The target is a DUF4279 domain-containing protein from Bacillota.

Target sequence: MSATRVKVKLTIEGEDLDPNIVTEKIGLTPNITHKRGEKLKNNRTRRHGSWGIIQEFEESYDISIQLNKLLGLITNKEDKLLYIKEMYSCTIIVSVIIEIENKEVPGIVIEEGFSSLVSKIGADIDIDIYIMS

Starting antibody Fv, with heavy (HC) and light (LC) chains each numbered sequentially: VH: DVQLQESGPSLVKPSQTLSLTCSVTGDSISSKIWSWIRKFPGNRLEYMGYVTDSGFTKYNPSLKSRISITRDTSKNQYYLDLNSVTTEDTATYYCANYVLEYWGQGTLVTVSA VL: DIVLTQSPATLSVTPGNSVSLSCRASQSVSTDLHWYQQKSHESPRLLIKAENIRMSGIPSRFSGSGSGTDFTLSINSVETEDFGMYFCQQTDNSPWTFGGGTKLEIK

The predicted pose of the binder on its target:
Amino acid sequence: MSATRVKVKLTIEGEDLDPNIVTEKIGLTPNITHKRGEKLKNNRTRRHGSWGIIQEFEESYDISIQLNKLLGLITNKEDKLLYIKEMYSCTIIVSVIIEIENKEVPGIVIEEGFSSLVSKIGADIDIDIYIMS
Amino acid sequence: DVQLQESGPSLVKPSQTLSLTCSVTGDSISSKIWSWIRKFPGNRLEYMGYVTDSGFTKYNPSLKSRISITRDTSKNQYYLDLNSVTTEDTATYYCANYVLEYWGQGTLVTVSA
Amino acid sequence: DIVLTQSPATLSVTPGNSVSLSCRASQSVSTDLHWYQQKSHESPRLLIKAENIRMSGIPSRFSGSGSGTDFTLSINSVETEDFGMYFCQQTDNSPWTFGGGTKLEIK
């Protein structure tokens, strides 16, 4: 039986970003990397470099649990993230994906610790909500 | 095109506060991170610190207790205050963006009794 | 603090010749080494960022290279407009620091 679940990811993207530089400076192993010009299906190519860490879906009724896990990974790396953003003209996005089952909507709270980090590194928060059942 | 211009006194007495203004044109200061740099006699450059669009600051530890960088988005300006100056603070002061792509023209500040 | 040692302190060159300016860091700075030019009565100008990325509008005769703690700014076929001071800067570790500079002057 499916349950309400939450996925969180942090993504850094820039036209000429080399994701290996991000890995070196941040010291975290990414789940997703792309370089500009990488081929995609249907003869398309990537327009920019990207680096991302993904905390895969888990059953949750409070997104702050997932946000705090991400916060724990990137605590003390805020200066490095800010540096990469500015040195390589990147965008930083925190994505929250919520898949709702059985009409059981999770709590959505962005706590002070997380909002402070987002503000310091100039990141966007993107929340996508899907009602599955 | 972004342009930066320093302004303030050229002469400051020891023990006083050195206060400078950076006026920015061609972009809004609220979307960027802004810094101060100084060049001492003898061509030694020192990165002094920065302020972010959210108001967070980071300062060179050698200046931490004496330095303050602030901003006024309504005037599109940001500021340097350096407290308790001595003659060793005599330098040309530059405003610039965080990663030093855009520089002001610089202003010489002499600290003398 | 990371110390950047630039050599030579002064480099005299006849226009048309090529030169190399050295910057040595007291510890590895990864790729976070940048080069600036400062002409008399002007502000510093960023030439090369992150070891070898030439900034927009900088002539192709300028190039950066390096490994570990040793970095080089190369100027092929020096022009009269190139004379002035050259500084390296590291941003790998706080506080960010500059080298002492190399003066490029006409021979």

Nothing here is measured in a laboratory; every structure and every effect on binding is a model's prediction.

## Trial 1

HC Asp53 has no steady target contact, while HC Val99 packs against target Glu86 and Met87. Do HC Asp53Ser and Val99Ile together make binding tighter, looser or the same?

The same, by prediction, so the start remains the working design. Ser53 finds no partner, and Ile99 keeps valine's contacts, suggesting room for an extra methyl group but little use for it.

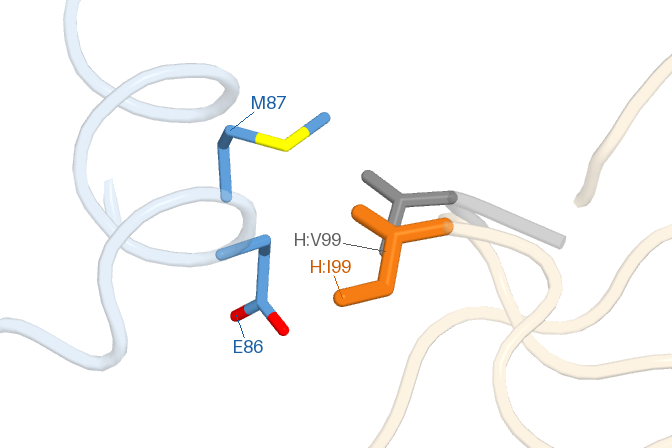
HC Val99Ile beside target Glu86 and Met87, with the old side chain gray, the new one orange and target residues blue. Only one of the repeated predictions is pictured each time, with dashes for its possible hydrogen bonds; a bond that most other predictions lack is treated as absent in the text.

## Trial 2

HC Ser54 rests against target Ser119. Could HC Ser54Asn weaken the interaction?

Unlikely; predicted binding stays similar, and serine remains. Asn54 only grazes target Ser119 and Lys120, so the original contact probably contributes little.

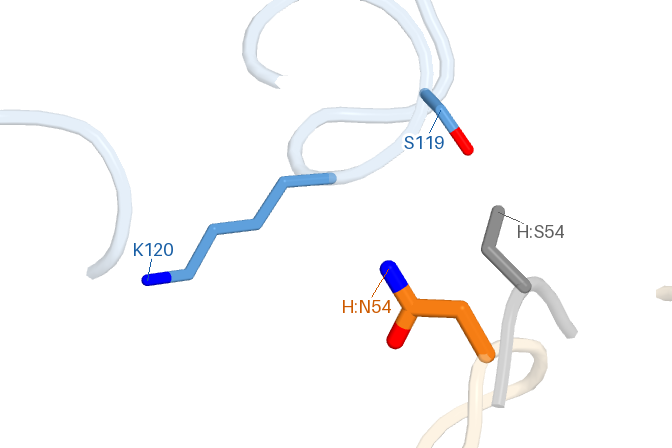
HC Ser54Asn near target Ser119 and Lys120.

## Trial 3

HC Ser31 has no steady contact, while LC Thr91 both packs against target Tyr83 and hydrogen-bonds to it. What consequence do HC Ser31Thr and LC Thr91Val have?

Predicted binding weakens, and both are dropped. Thr31 gains no contact. Val91 keeps the packing but lacks a hydroxyl, and LC Asp32 also loses hold of Tyr83. LC His34 now bonds to that tyrosine and HC Tyr98 reaches target Leu82, but the disturbed polar network probably costs more.

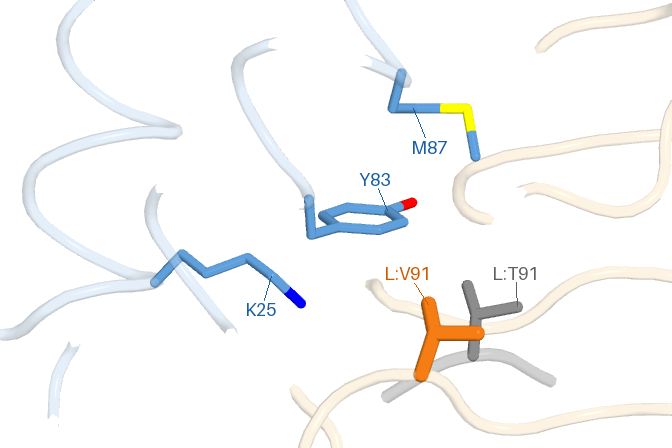
LC Thr91Val with target Lys25, Tyr83 and Met87.

## Trial 4

HC Ser54 lies against target Ser119, and LC Trp96 against target Tyr83. Can HC Ser54Arg with LC Trp96Met be regarded as beneficial?

No, the pair is predicted to be severely detrimental and is discarded. Arg54 meets target Gly122 instead, while Met96 makes no steady contact. Losing the broad aromatic surface against Tyr83 is a plausible cause, though the bulky arginine may share the blame.

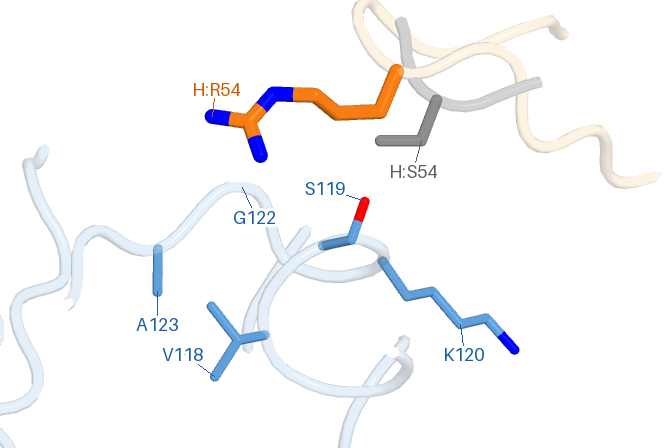
HC Ser54Arg near target Val118, Ser119, Lys120, Gly122 and Ala123.

## Trial 5

HC Val99, in CDR-H3, sits against target Glu86 and Met87. Would HC Val99Thr give a stronger or weaker binder?

Neither; the prediction is comparable, and valine stays. Threonine keeps both contacts. As with isoleucine, a compact branched shape seems sufficient, with or without a hydroxyl.

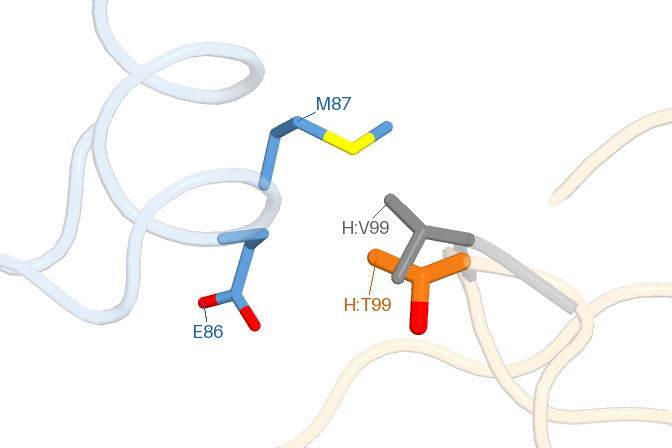
HC Val99Thr against target Glu86 and Met87.

## Trial 6

HC Ile33 packs against target Leu82 and Glu86, and HC Tyr98 against target Tyr83 and Glu86. What is the verdict on HC Ile33Ser with Tyr98Gly: tighter, looser or the same?

Computed binding is about the same, so the working design stands. Gly98 hardly reaches Glu86, but Ser33 hydrogen-bonds to it through both backbone and side chain. These bonds may offset the lost packing, or that packing may matter little.

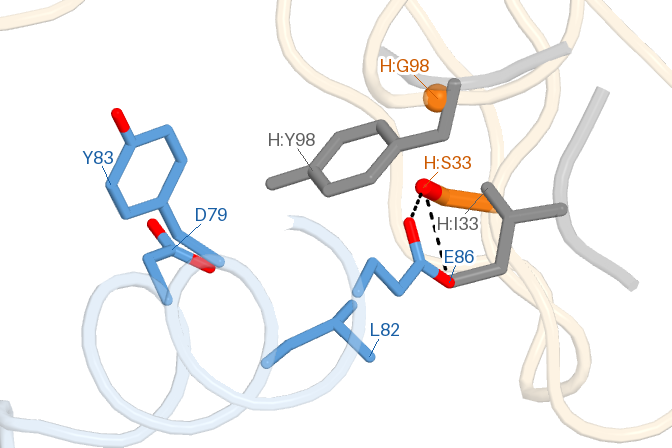
HC Ile33Ser and Tyr98Gly with target Asp79, Leu82, Tyr83 and Glu86.

## Trial 7

LC Ser30 hydrogen-bonds to target Glu24. LC Asp32 forms a salt bridge with target Lys25, and bonds to and packs against target Tyr83. Could LC Ser30Asp with Asp32Ser weaken the interaction?

Yes, weakening is predicted, and neither is kept. Asp30 puts a negative charge beside Glu24, while Ser32 retains only a hydrogen bond to Lys25. The acid has apparently moved from a complementary site to a repulsive one.

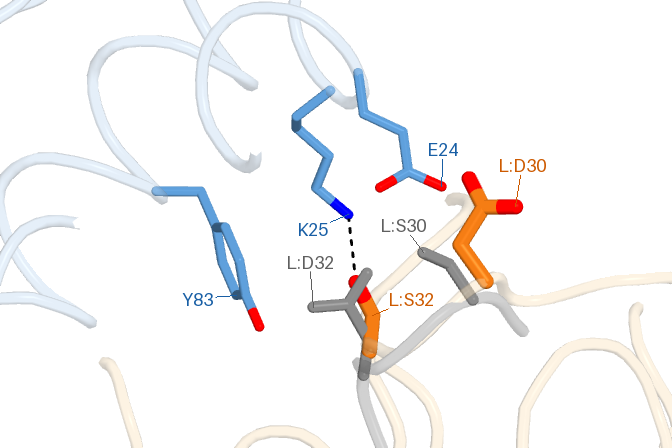
LC Asp32Ser and Ser30Asp with target Glu24, Lys25 and Tyr83.

## Trial 8

HC Ile33 contacts target Leu82 and Glu86, and HC Phe56 lies against target Lys120. What follows for binding from HC Ile33Ser with Phe56Asp?

It is predicted to strengthen, and both swaps enter the working design. The new side chains only brush those same partners, while HC Thr52 now packs against Leu82. Smaller residues may let the loops settle, and aspartate could suit the nearby lysine, but no salt bridge appears. The contacts do not clearly explain the gain or assign it to either swap.

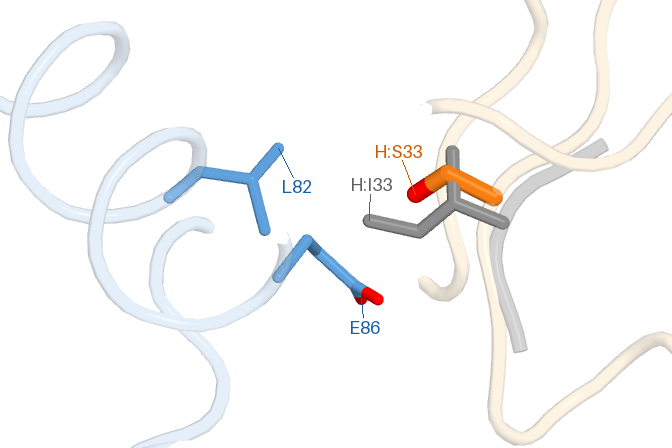
HC Ile33Ser beside target Leu82 and Glu86.

## Trial 9

HC Tyr50 now just grazes target Asp79, while LC Asp32 still engages target Lys25 and Tyr83. Is HC Tyr50Glu with LC Asp32Tyr beneficial?

No, it is detrimental in the model and is set aside. Glu50 has no steady partner. Tyr32 bonds to the backbone of target Ile21 and packs against Ile21, Lys25 and Tyr83, but gives up the salt bridge and the bond to Tyr83. Elsewhere, HC Asp53 comes close to the like-charged target Glu86. Added packing seemingly cannot make up for poorer charge matching.

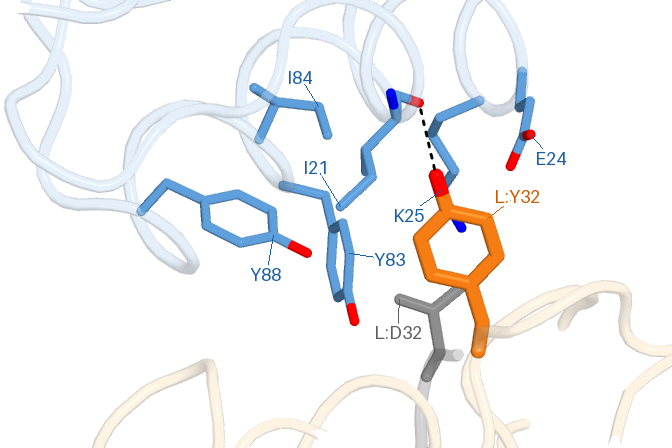
LC Asp32Tyr among target Ile21, Glu24, Lys25, Tyr83, Ile84 and Tyr88.

## Trial 10

HC Asp53 skims target Ser119, Lys120 and Gly122, and LC Thr31 skims target Ile21. Would HC Asp53Leu with LC Thr31Asn make a stronger or weaker binder?

Stronger, the model predicts, and both are carried forward. Leu53 packs against target Leu82 and Gly122, Asn31 hydrogen-bonds to target Lys25 and Tyr88, and HC Ser33 bonds to target Glu86. Trading an acid for a hydrophobic side chain plausibly suits a spot near Leu82 and Glu86, although either swap could drive the gain.

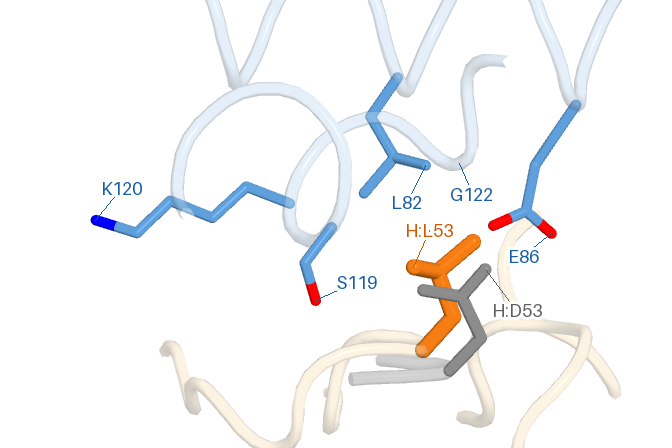
HC Asp53Leu with target Leu82, Glu86, Ser119, Lys120 and Gly122.

## Trial 11

HC Tyr98 packs against target Tyr83 and Glu86, and LC Ile53 against target Tyr88. Is binding tighter, looser or the same with HC Tyr98Gly and LC Ile53Met?

The same, as computed, so neither is adopted. Gly98 loses nearly all contact, and HC Leu53 leaves target Gly122, while Met53 keeps Tyr88 and reaches target Asp16. The Tyr98 ring again looks dispensable, though compensation is possible.

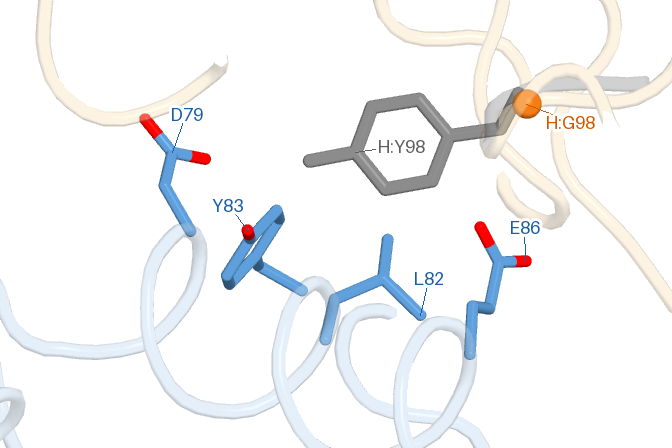
HC Tyr98Gly with target Asp79, Leu82, Tyr83 and Glu86.

## Trial 12

HC Tyr98 rests on target Tyr83 and Glu86, while LC Asn31 bonds to target Lys25 and Tyr88. Could HC Tyr98Leu with LC Asn31Ser weaken the interaction?

Probably not; predicted binding is similar, and the working design is unchanged. Leu98 keeps only Glu86, and Ser31 merely brushes target Ile21. A new salt bridge from LC Asp92 to Lys25 may make up for the lost hydrogen bonds.

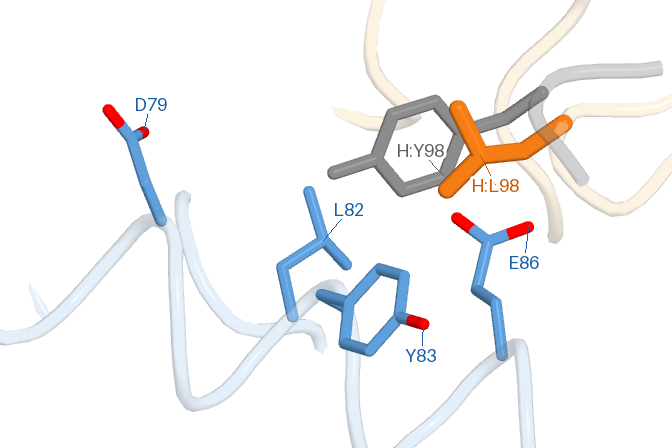
HC Tyr98Leu with target Asp79, Leu82, Tyr83 and Glu86.

## Trial 13

LC Ala50 packs against target Tyr88, and HC Tyr98 against target Tyr83 and Glu86. What consequence do HC Tyr98Val and LC Ala50Phe have?

Modelled binding becomes weaker, and both are dropped. Val98 keeps Glu86, while Phe50 presses against target Lys25, Tyr83 and Tyr88, and the binder shifts. HC Tyr50 gains contacts, but HC Thr52 and Leu53 leave target Leu82, and LC Ser30 loses target Glu24. Given the tolerance of HC position 98 so far, crowding by phenylalanine is the likelier cause.

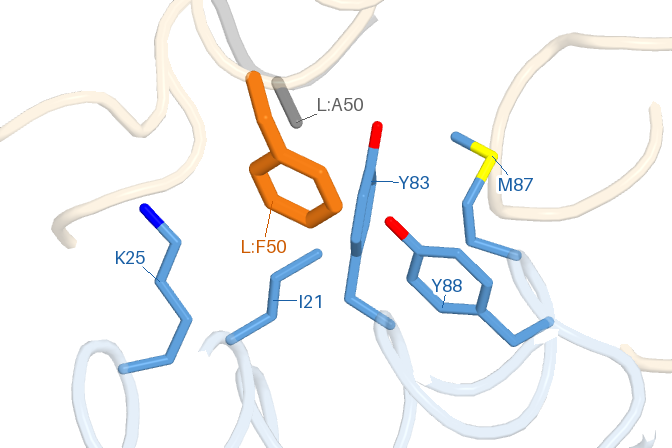
LC Ala50Phe among target Ile21, Lys25, Tyr83, Met87 and Tyr88, with the old binder laid onto the new pose.

## Trial 14

HC Ser33 hydrogen-bonds to target Glu86, and LC Asn31 to target Lys25 and Tyr88. Can HC Ser33Glu with LC Asn31Pro be called beneficial?

No, the prediction is unfavorable, and neither stays. Glu33 packs against target Leu82 and Glu86 but brings two negative charges together. Pro31 loses asparagine's bonds and may constrain its loop, where LC Ser30 releases target Glu24. Repulsion and loop strain could both contribute.

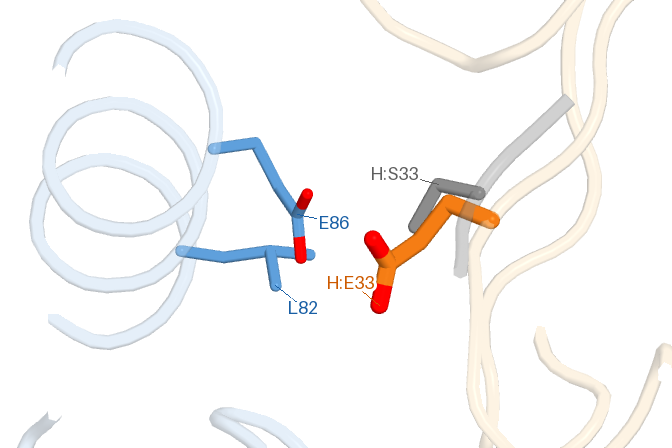
HC Ser33Glu beside target Leu82 and Glu86.

## Trial 15

HC Tyr98 still contacts target Tyr83 and Glu86. Would HC Tyr98Asn alone yield a stronger or weaker binder?

Neither; predicted binding is comparable, and tyrosine remains. Asn98 scarcely touches Glu86, so this single swap is the clearest sign that the ring's packing contributes little.

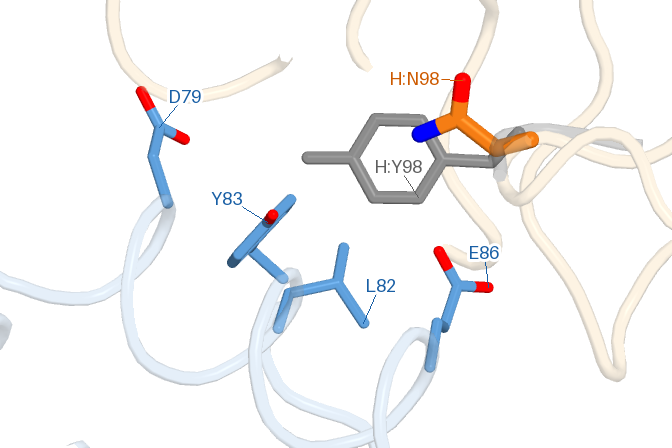
HC Tyr98Asn with target Asp79, Leu82, Tyr83 and Glu86.

## Trial 16

HC Ser30, in CDR-H1, has no steady target contact. What is the verdict on HC Ser30Thr: tighter, looser or the same?

Tighter, by prediction, and it joins the working design. Thr30 has no steady contact either, so contacts do not explain the gain; an effect on loop shape is only a guess.

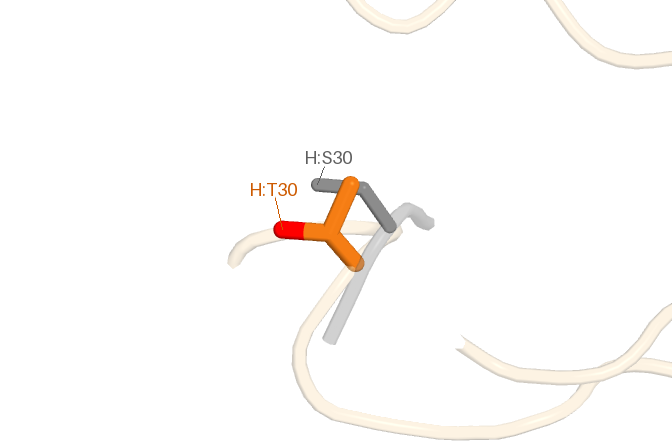
HC Ser30Thr, with no target residue close enough to be drawn.

## The resulting design

The best design carries HC Ser30Thr, Ile33Ser, Asp53Leu and Phe56Asp, plus LC Thr31Asn. Its predicted binding is far better than the start's, and its interface is modelled with confidence.

Final sequence: VH: DVQLQESGPSLVKPSQTLSLTCSVTGDSITSKSWSWIRKFPGNRLEYMGYVTLSGDTKYNPSLKSRISITRDTSKNQYYLDLNSVTTEDTATYYCANYVLEYWGQGTLVTVSA VL: DIVLTQSPATLSVTPGNSVSLSCRASQSVSNDLHWYQQKSHESPRLLIKAENIRMSGIPSRFSGSGSGTDFTLSINSVETEDFGMYFCQQTDNSPWTFGGGTKLEIK

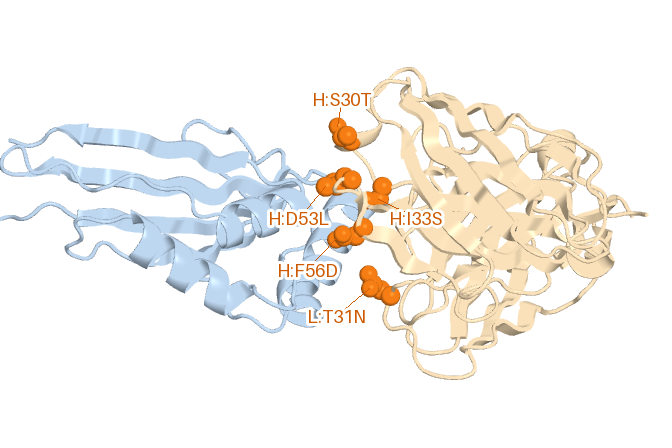
The whole final complex, with the target pale blue, the binder pale orange and side chains that differ from the start as orange spheres.

## What this target wants

The predictions favor surrounding the target's helical Tyr83 with an aromatic side chain at LC 96, a hydroxyl at LC 91 and an acid at LC 32, which also pairs with target Lys25. They favor a small residue at LC 50 against target Tyr88 and a neutral polar one at LC 31. On the heavy chain, they favor a small hydrogen-bond donor at 33 for target Glu86 and a hydrophobic residue at 53 for target Leu82. Most of these preferences are inferred from paired swaps.

HC Thr30 and Asp56 belong to the favored design without a clear contact explanation. The final model also has salt bridges from HC Lys58 to target Asp79 and from LC Lys49 to target Asp16, neither tested by a swap. HC 98 tolerates varied side chains, and HC 99 accepts valine, isoleucine or threonine.

The predictions argue against acids beside target Glu24 or Glu86, bulk at LC 50, and giving up the light chain's hold on target Tyr83 and Lys25.